# Recognition of a bacterial NIPSNAP family protein by an antibody Fv

A helical surface that mixes charged, polar and hydrophobic side chains poses a double problem. A binder must cover the nonpolar patches while supplying partners for the charges and amides it takes away from water. Here that surface belongs to a bacterial NIPSNAP family protein, and the binder is an antibody Fv. All structures and binding effects described are inferred by computation rather than observed.

Target sequence: MQITCFIRYEIDPFQLDNFRAYADNWSRIIPRCGGHLVGYFLPHEGSNFVAWCLIAFDSLSAYETYRQRLRADADGRANFEWAQTQRFILREERQFTRTVDSTFAQPAQPALPVAPAPLTSPTE

Starting Fv: VH: QVQLVESGGGLIQPGGSLRLSCAVSGFTFSRVSMTWVRQAPGKGLEWVSVINERGQTNYADSVVGRFTISRDNSKNTLYLQMNSLRAEDTAVYYCASTSEILYGVNALFYWGQGTLVTVSS VL: DIQMTQSPSTLSASVGDRVTITCRASQSILFRLAWYQQKPGKAPKLLIYDADDLQSGVPSRFSGSGSGTEFTLTISSLQPDDFATYYCQQALQVNRYTFGQGTKVDIK

This is the structural model for those sequences.
């Protein structure tokens, strides 16, 4: 994946549940339209109103094809319309970045074991 | 094992008050939305109220202003305070929960067995 | 508010029959529909969420389909344990629940 789109959302903090449902609706829709959904990320600590979505693509031309499919998808249109009606997204900003391939979607690896603390000998 | 157990139902006269409780175990209570759903004898399911993990609430029009949903996360307990009871409030009251694992799925995965509230003179 | 309408209200069927129940929403709920089964004197039990996802422990003879405003629950070969009342629920809204009026499946 050469391109990652970072979407920063400012959301109504009293409608976080609606935004979560909005994000979950995309889990099925974005992949079938050709987007590699990296994830949605909700506020947890710090800000109570900032969320993120990361979607990866092979190229900007792949992104344009994805957008056409998304606009034609009936559930995709309904999700956008629902968000517009409920007004839980206050602001949306998009940035397209180039991915550093070796860092993309690495599997989780077990942390190295922590060395045990040295035992204190009673004869010392 | 998930367990939801309602209590506090009974016979009450119109205008009276009751407080229902729902004791929860087997999952992280603080991470889910909780609901009350009622069913009048021989009738369908009717949503009553919801409280989310942040304490935000909503009510059906038929009970707003009379019923208050609350939760105590330290006791893993959901409550429904029912005031100004009417004959049409007669029903079995169920507590129900979303899943802590399937985020954004607003189905009711776990249900209690219900407690009967009868409002009659 | 989103209204949910089931059809039929009652049906009679024999063991082995294919049974189909329809649920209609007053506006699009995408794929966010749940189905419940309820037997007399018992609490409802979740069968299907997100229109077509089978809940753990539910027999494979149950299936769901649909999106937008029209949904179906299908029992491919009715068993004695399946005589019950079935409810649909819109699961798009997180702060309000709306159930259909129910469909009773009776033994013929």
């Amino acid at each position: 994946m050469q391109i990652t789109c970072f979407i920063r959302y400012e959301i109504d903090p009293f409608q976080l549940d609606n935004f979560r449902a909005y994000a979950d609706n995309w889990s099925r829709i974005i992949p079938r339209c050709g987007g590699h959904l990296v994830g949605y990320f909700l506020p947890h600590e710090g800000s109570n109103f900032v969320a993120w979505c990361l979607i990866a693509f092979d190229s900007l031309s792949a992104y344009e094809t994805y957008r056409q499919r998304l606009r034609a998808d009936a559930d995709g249109r309904a999700n956008f319309e629902w968000a517009q009606t409920q007004r839980f997204i206050l602001r949306e900003e998009r940035q397209f970045t180039r991915t550093v391939d070796s860092t993309f979607a690495q599997p989780a690896q077990p942390a190295l074991p922590v060395a045990p603390a040295p035992l204190t000998s009673p004869t010392e | 094992q998930v367990q939801l157990v309602e209590s506090g139902g009974g016979l009450i006269q119109p205008g009276g008050s009751l407080r229902l409780s729902c004791a929860v175990s087997g999952f992280t209570f603080s991470r889910v939305s909780m609901t009350w759903v009622r069913q009048a004898p021989g009738k369908g399911l009717e949503w009553v109220s919801v409280i989310n993990e942040r304490g935000q609430t909503n009510y059906a029009d038929s009970v707003v202003g009379r019923f208050t949903i609350s939760r105590d996360n330290s006791k893993n307990t959901l409550y429904l305070q029912m005031n100004s009871l009417r004959a049409e409030d007669t029903a079995v009251y169920y507590c129900a929960s979303t899943s802590e694992i399937l985020y954004g799925v607003n189905a009711l995965f776990y249900w209690g067995q219900g407690t009967l509230v009868t409002v009659s003179s | 508010d989103i209204q949910m309408t089931q059809s039929p209200s009652t049906l009679s069927a024999s063991v082995g029959d294919r049974v189909t129940i329809t649920c209609r929403a007053s506006q699009s709920i995408l794929f966010r529909l749940a189905w419940y089964q309820q037997k007399p004197g018992k609490a409802p039990k979740l069968l299907i969420y997100d229109a077509d996802d089978l809940q753990s422990g539910v027999p494979s003879r149950f299936s769901g389909s649909g999106s937008g405003t029209e949904f179906t629950l299908t029992i491919s070969s009715l068993q004695p344990d399946d005589f019950a009342t079935y409810y649909c629920q819109q699961a798009l809204q997180v702060n309000r629940y709306t159930f259909g009026q129910g469909t009773k499946v009776d033994i013929k």

HC and LC mark the binder's heavy and light chains, each numbered sequentially rather than by an antibody convention. Residues without a chain label belong to the target. In the starting model, HC CDR-H2 faces Leu16, Asp17 and Arg20, while the LC loops reach from Asp17 past Asn25 and Arg28 to Trp82. Each mutant is made from, and compared with, the current lead, initially the starting Fv.

1. LC F31M replaces a CDR-L1 phenylalanine that lies against target Asn25, Arg28 and Ile29. Probably, the edit leaves the binder holding the target far less tightly. The mutant has no reliable bound model, so its contacts are unknown. Methionine is hydrophobic too, which suggests that the ring's flat, rigid shape matters.

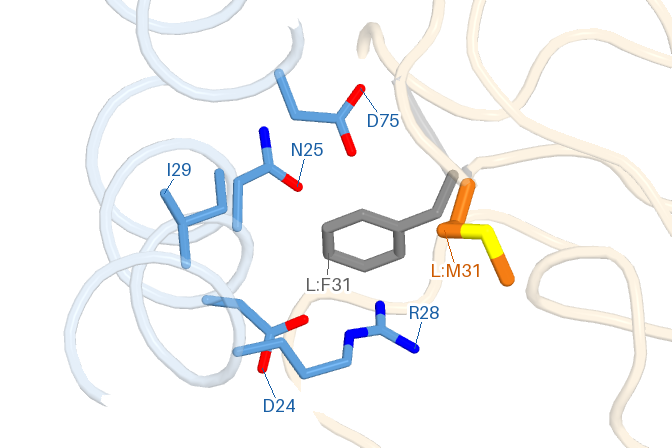
LC F31M near target Asn25, Arg28 and Ile29, with the old side chain gray, the new one orange and target residues blue. In every panel, a dashed line is a polar contact in that particular model; the text follows the consensus of the predictions, so the two can differ.

2. HC N52Y changes a CDR-H2 asparagine hydrogen-bonded to Asp17, and LC R32L changes a CDR-L1 arginine that rests on Asp24 and hydrogen-bonds to its backbone and to Asn25. The mutant's engagement with the target likely fades sharply. Its placement is uncertain. Leucine cannot reproduce arginine's hydrogen bonds, and tyrosine may crowd Asp17, but the two effects cannot be separated.

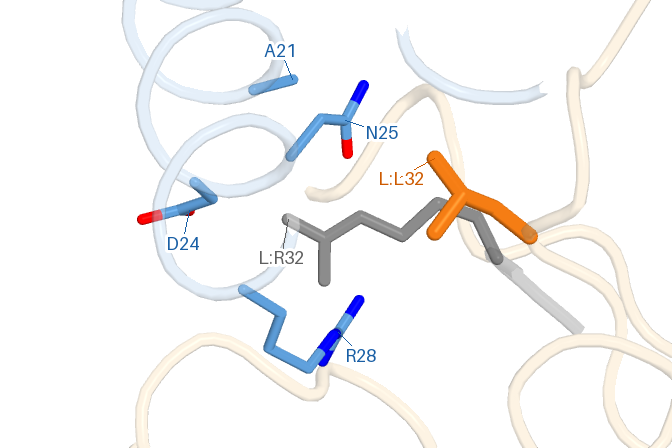
LC R32L with target Ala21, Asp24, Asn25 and Arg28.

3. LC F31T puts a small, branched alcohol in place of the ring over Asn25, Arg28 and Ile29. Given this edit, the binder is expected to bind much worse. No dependable pose emerges. As with methionine, the plausible loss is a broad aromatic face suited to both the arginine and the isoleucine.

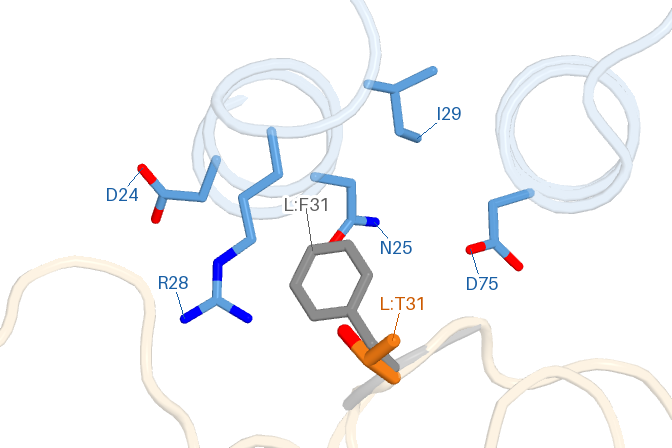
LC F31T with target Asn25, Arg28 and Ile29.

4. HC L102R alters a CDR-H3 leucine with no stable target contact, and LC L92Y alters a CDR-L3 leucine that rests on Trp82. For this pair, predicted binding is much higher, and the mutant becomes the current lead. HC Arg102 also makes no lasting contact, and LC Tyr92 only grazes Asn25 and Trp82. Nearby, LC Val94 now reaches Trp82, and HC Glu53 no longer sits close to the like-charged Asp17. HC Tyr103 loses its packing on Arg20, as does LC Arg32 on Asp24. A subtle reseating may be responsible, but the contacts do not fully explain the gain or assign it to either edit.

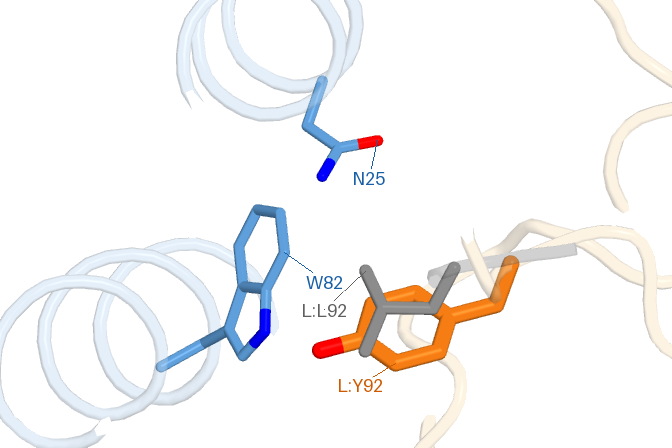
LC L92Y with target Asn25 and Trp82.

5. LC V94L lengthens the CDR-L3 valine that touches Asp17, Asn18 and Trp82. The predicted effect on binding is negative. LC Leu94 keeps Asp17 and Asn18 but loses Trp82, and the salt bridge from HC Glu53 to Arg20 disappears. The space seems better matched to valine's compact shape.

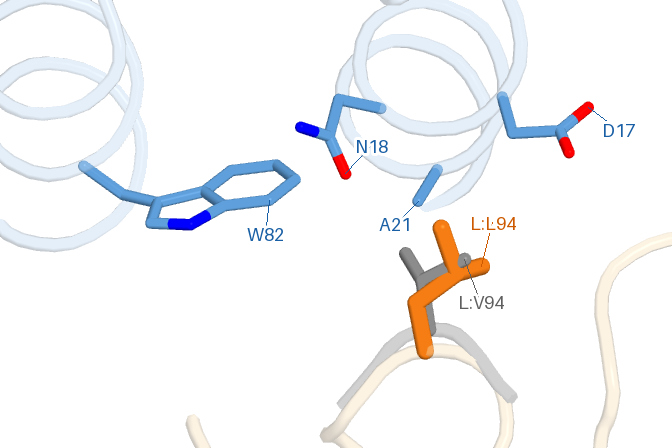
LC V94L with target Asp17, Asn18, Ala21 and Trp82.

6. LC S28Q extends a CDR-L1 serine that skims Ala78, while LC Y92N shrinks the tyrosine bordering Asn25 and Trp82. Probably, these edits leave the binder holding the target less tightly. LC Gln28 settles against Ala78 and HC Arg54 against Arg20, but LC Asn92 only brushes Asn25. LC Val94 leaves Trp82, and HC Glu53 loses its salt bridge to Arg20. These losses appear to outweigh the added packing.

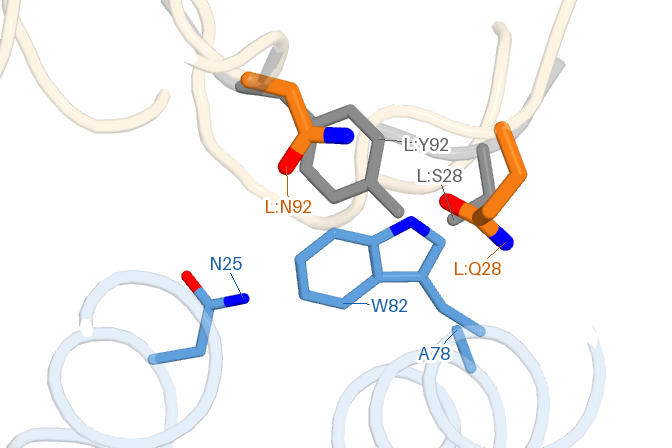
LC S28Q and LC Y92N with target Asn25, Ala78 and Trp82.

7. HC N52K replaces an asparagine that, in the current lead, is only lightly in touch with Asp17. LC D52T replaces a CDR-L2 aspartate salt-bridged to Arg28. The mutant's engagement with the target likely drops steeply. HC Lys52 finds no steady partner despite the nearby acid, and LC Thr52 scarcely reaches Arg28. Losing a good polar partner for Arg28 may contribute, though the lysine could also be costly.

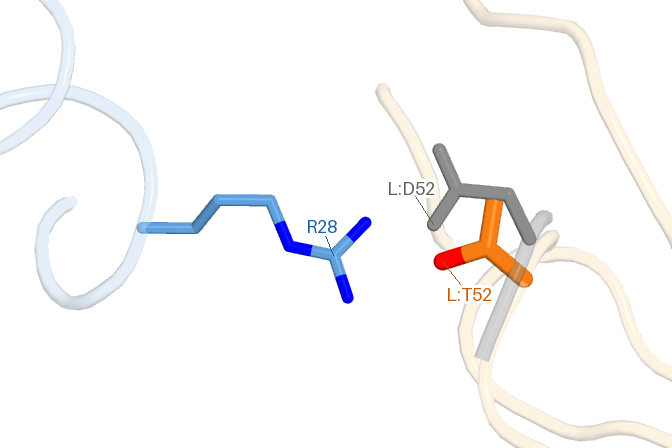
LC D52T with target Arg28.

8. HC Q56N shortens a CDR-H2 glutamine at the edge of Asp17 by one methylene. With this edit, the binder is predicted to bind better, and the mutant becomes the current lead. HC Asn56 hydrogen-bonds to Asp17, LC Asn95 now does too, and an unfavorable approach of HC Arg54 to Arg20 is gone. The shorter side chain presumably presents the same amide in a better position for the carboxylate.

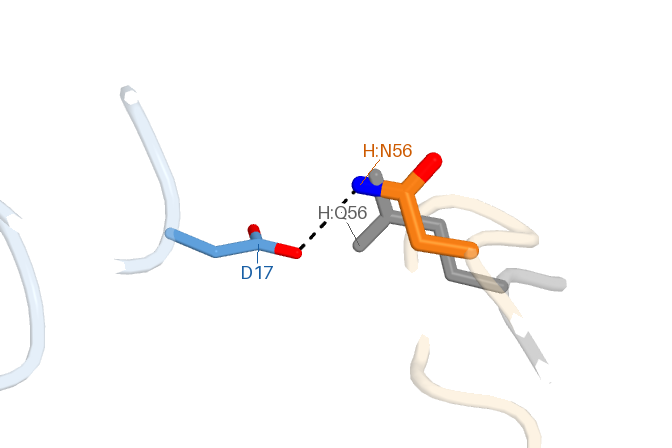
HC Q56N with target Asp17.

9. LC S28M changes the serine beside Ala78, and LC F31E changes the ring covering Asn25, Arg28 and Ile29. For this pair, predicted binding is far lower. The complex cannot be modelled reliably. Glutamate might in principle pair with Arg28, but the result fits the earlier signs that this position needs its ring. The methionine's share is unknown.

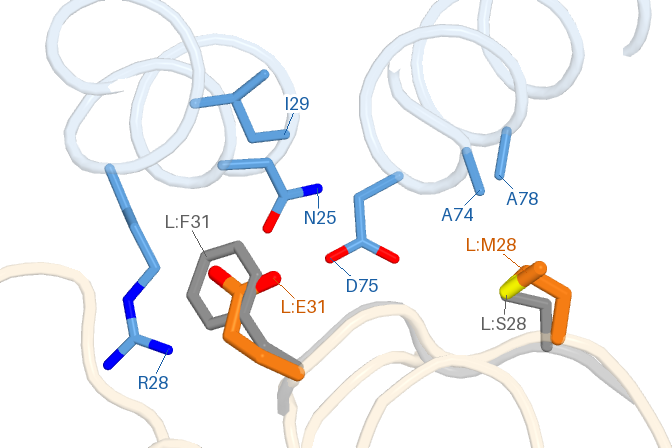
LC F31E and LC S28M, laid onto the earlier design's pose, with target Asn25, Arg28, Ile29 and Ala78.

10. HC N56Q restores glutamine where asparagine bonds to Asp17, and LC V94Y enlarges the valine touching Asp17, Asn18 and Trp82. The predicted effect is strongly negative, and the bound arrangement is unresolved. The first edit undoes a known predicted gain, while the tyrosine probably adds more bulk than its site accepts.

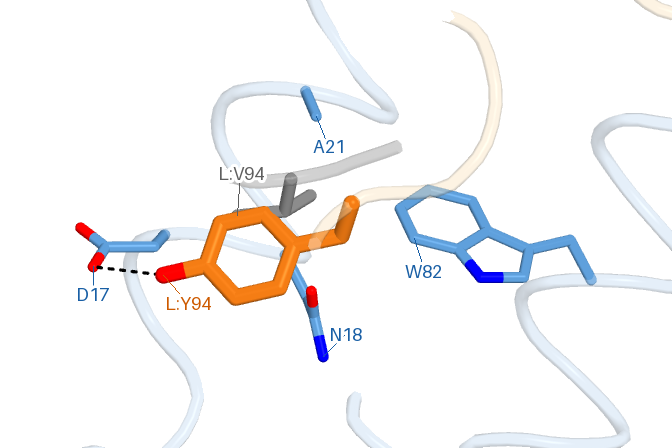
LC V94Y with target Asp17, Asn18, Ala21 and Trp82.

11. LC R32Y removes the arginine bonded to Asn25 and the Asp24 backbone, and LC D53N neutralizes a CDR-L2 aspartate salt-bridged to Arg28. Probably, the pair leaves the binder holding the target much more weakly. There is no trustworthy model of its contacts. Both replacements can form hydrogen bonds, but either may lack the charge or geometry its position needs.

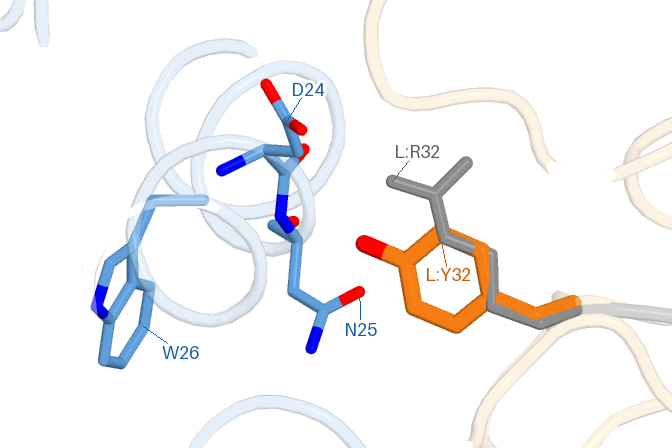
LC R32Y, laid onto the earlier design's pose, with target Asp24, Asn25 and Trp26.

12. LC L30F changes a CDR-L1 leucine nestled among Asn25, Asp75, Ala78 and Asn79. The mutant's engagement with the target likely weakens greatly. The prediction does not settle on a pose. A larger, rigid ring probably fits poorly in a recess that accommodates leucine, although the neighboring position favors just such a ring.

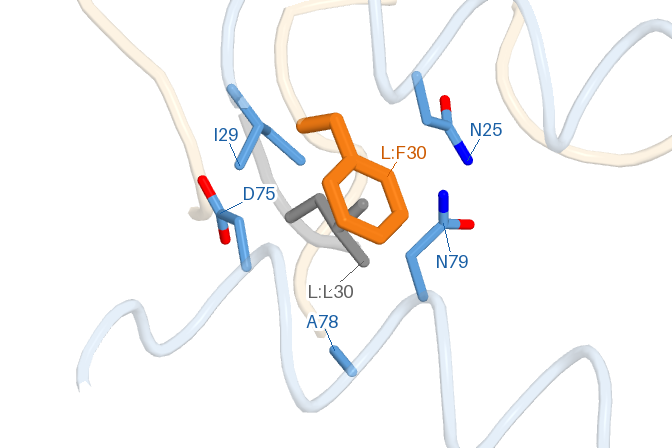
LC L30F with target Asn25, Asp75, Ala78 and Asn79.

13. HC R54W replaces a CDR-H2 arginine that lies on Leu16 and forms a salt bridge with Asp17. LC R32I replaces the arginine bonded to Asp24 and Asn25. Given both edits, the binder is expected to bind far worse. Its position on the target is uncertain. Hydrophobic side chains presumably cannot stand in for these guanidinium groups, though neither edit is tested alone.

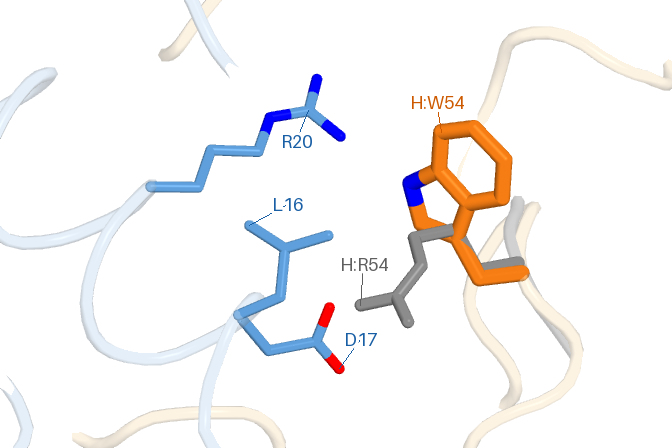
HC R54W, laid onto the earlier design's pose, with target Leu16, Asp17 and Arg20.

14. LC V94Q puts a longer, polar side chain where valine meets Asp17, Asn18 and Trp82. For this edit, predicted binding is much lower. LC Gln94 lies against Ala21 instead, HC Arg54 leaves Leu16, and LC Asn95 loses its bond to Asp17. As with leucine, extra length seems to unsettle neighboring contacts, and the polar tip earns no compensating bond.

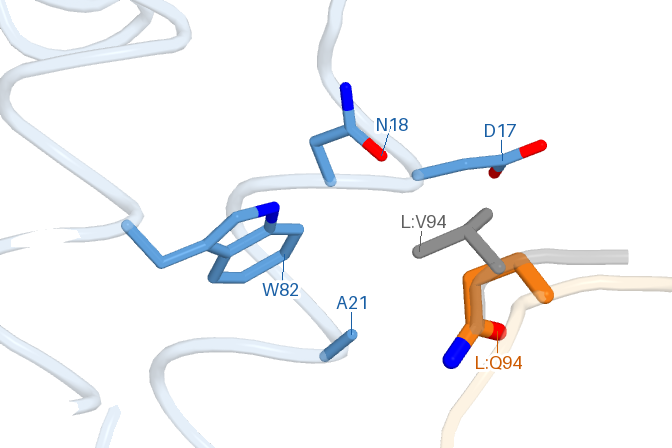
LC V94Q with target Asp17, Asn18, Ala21 and Trp82.

15. LC D52L removes a carboxylate paired with Arg28, and LC Y92L returns the tyrosine near Asn25 and Trp82 to leucine. The predicted effect is markedly negative. LC Leu52 makes no stable contact, although LC Asp50 picks up a salt bridge to Arg28. LC Leu92 only grazes Asn25, and LC Val94 loses Trp82. That contact also vanished in the mutant with LC Asn92, hinting that tyrosine supports it indirectly, but either edit could drive the decline.

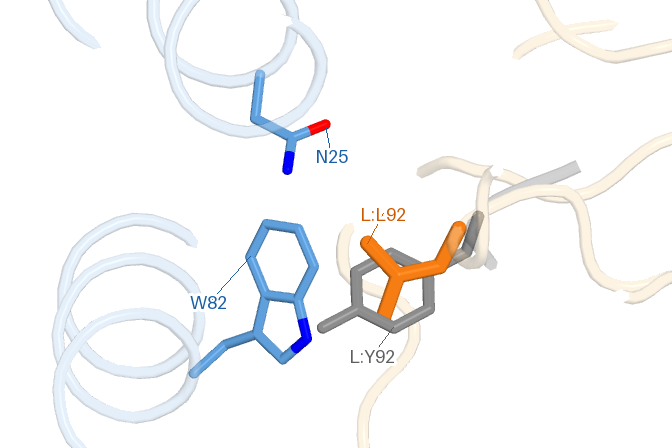
LC Y92L with target Asn25 and Trp82.

16. LC D52N converts the same Arg28-bound carboxylate to an amide of similar shape. Probably, the edit leaves the binder holding the target about as tightly, and the current lead is retained. LC Asn52 exchanges the salt bridge for a hydrogen bond to Arg28. With LC Asp53 still supplying a charge, a well-placed acceptor seems sufficient here.

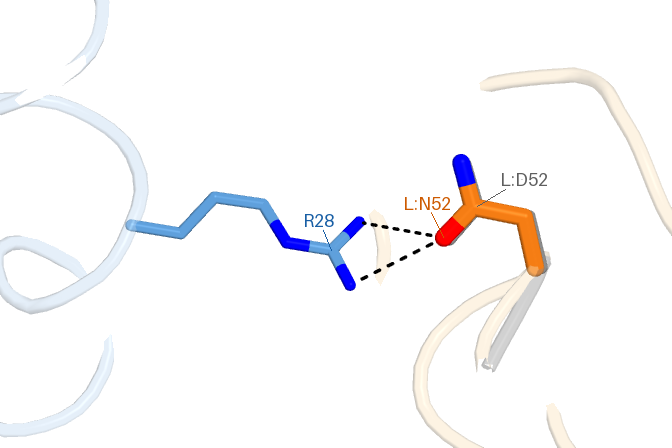
LC D52N with target Arg28.

17. LC D53E lengthens the other aspartate paired with Arg28, and LC V94P replaces the valine against Asp17, Asn18 and Trp82. The mutant's engagement with the target likely fades. LC Glu53 keeps the salt bridge, while LC Pro94 touches Asn18, Ala21 and Trp82 but leaves Asp17. Proline's different shape and constrained backbone may be the cost, though the more flexible glutamate could contribute.

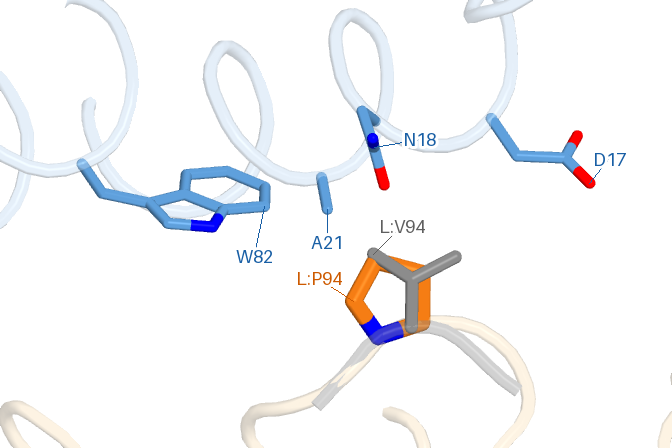
LC V94P with target Asp17, Asn18, Ala21 and Trp82.

The best design overall is mutant 8, which carries HC Q56N, HC L102R and LC L92Y. It is predicted to bind far better than the starting Fv, and its interface is modelled with confidence.

Final Fv: VH: QVQLVESGGGLIQPGGSLRLSCAVSGFTFSRVSMTWVRQAPGKGLEWVSVINERGNTNYADSVVGRFTISRDNSKNTLYLQMNSLRAEDTAVYYCASTSEIRYGVNALFYWGQGTLVTVSS VL: DIQMTQSPSTLSASVGDRVTITCRASQSILFRLAWYQQKPGKAPKLLIYDADDLQSGVPSRFSGSGSGTEFTLTISSLQPDDFATYYCQQAYQVNRYTFGQGTKVDIK

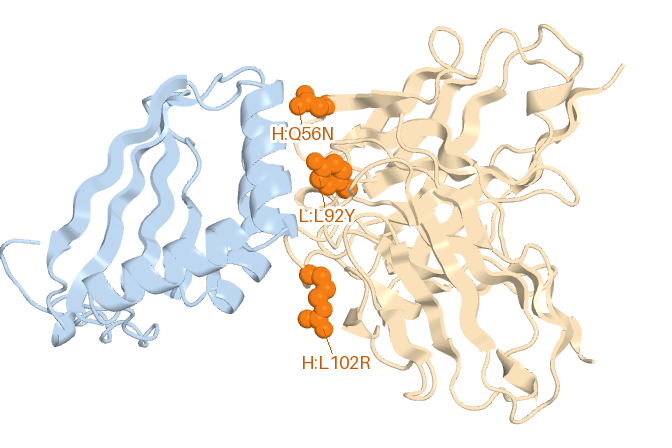
The whole final complex, with the target pale blue, the binder pale orange and side chains that differ from the start as orange spheres.

The predictions favor a binder that surrounds target Asp17 with well-placed donors: short amides at HC Asn52, HC Asn56 and LC Asn95, and a salt bridge from HC Arg54, which also covers Leu16. HC Glu53 pairs with Arg20, and LC Arg32 bonds to Asn25 and the Asp24 backbone. Arg28 is met by LC Asp53 and by either aspartate or asparagine at LC position 52, with a backbone hydrogen bond linking it to LC Asp50.

For packing, the predictions favor leucine at LC position 30, phenylalanine at LC position 31 and a compact valine at LC position 94, reaching Trp82. HC Arg102 and LC Tyr92 are best kept together, since their contributions remain unseparated. The changes to avoid are loss of the ring at LC position 31 and added bulk at LC positions 30 and 94. Replacing the interface arginines with hydrophobic or aromatic residues also looks unfavorable, although that evidence comes only from paired edits.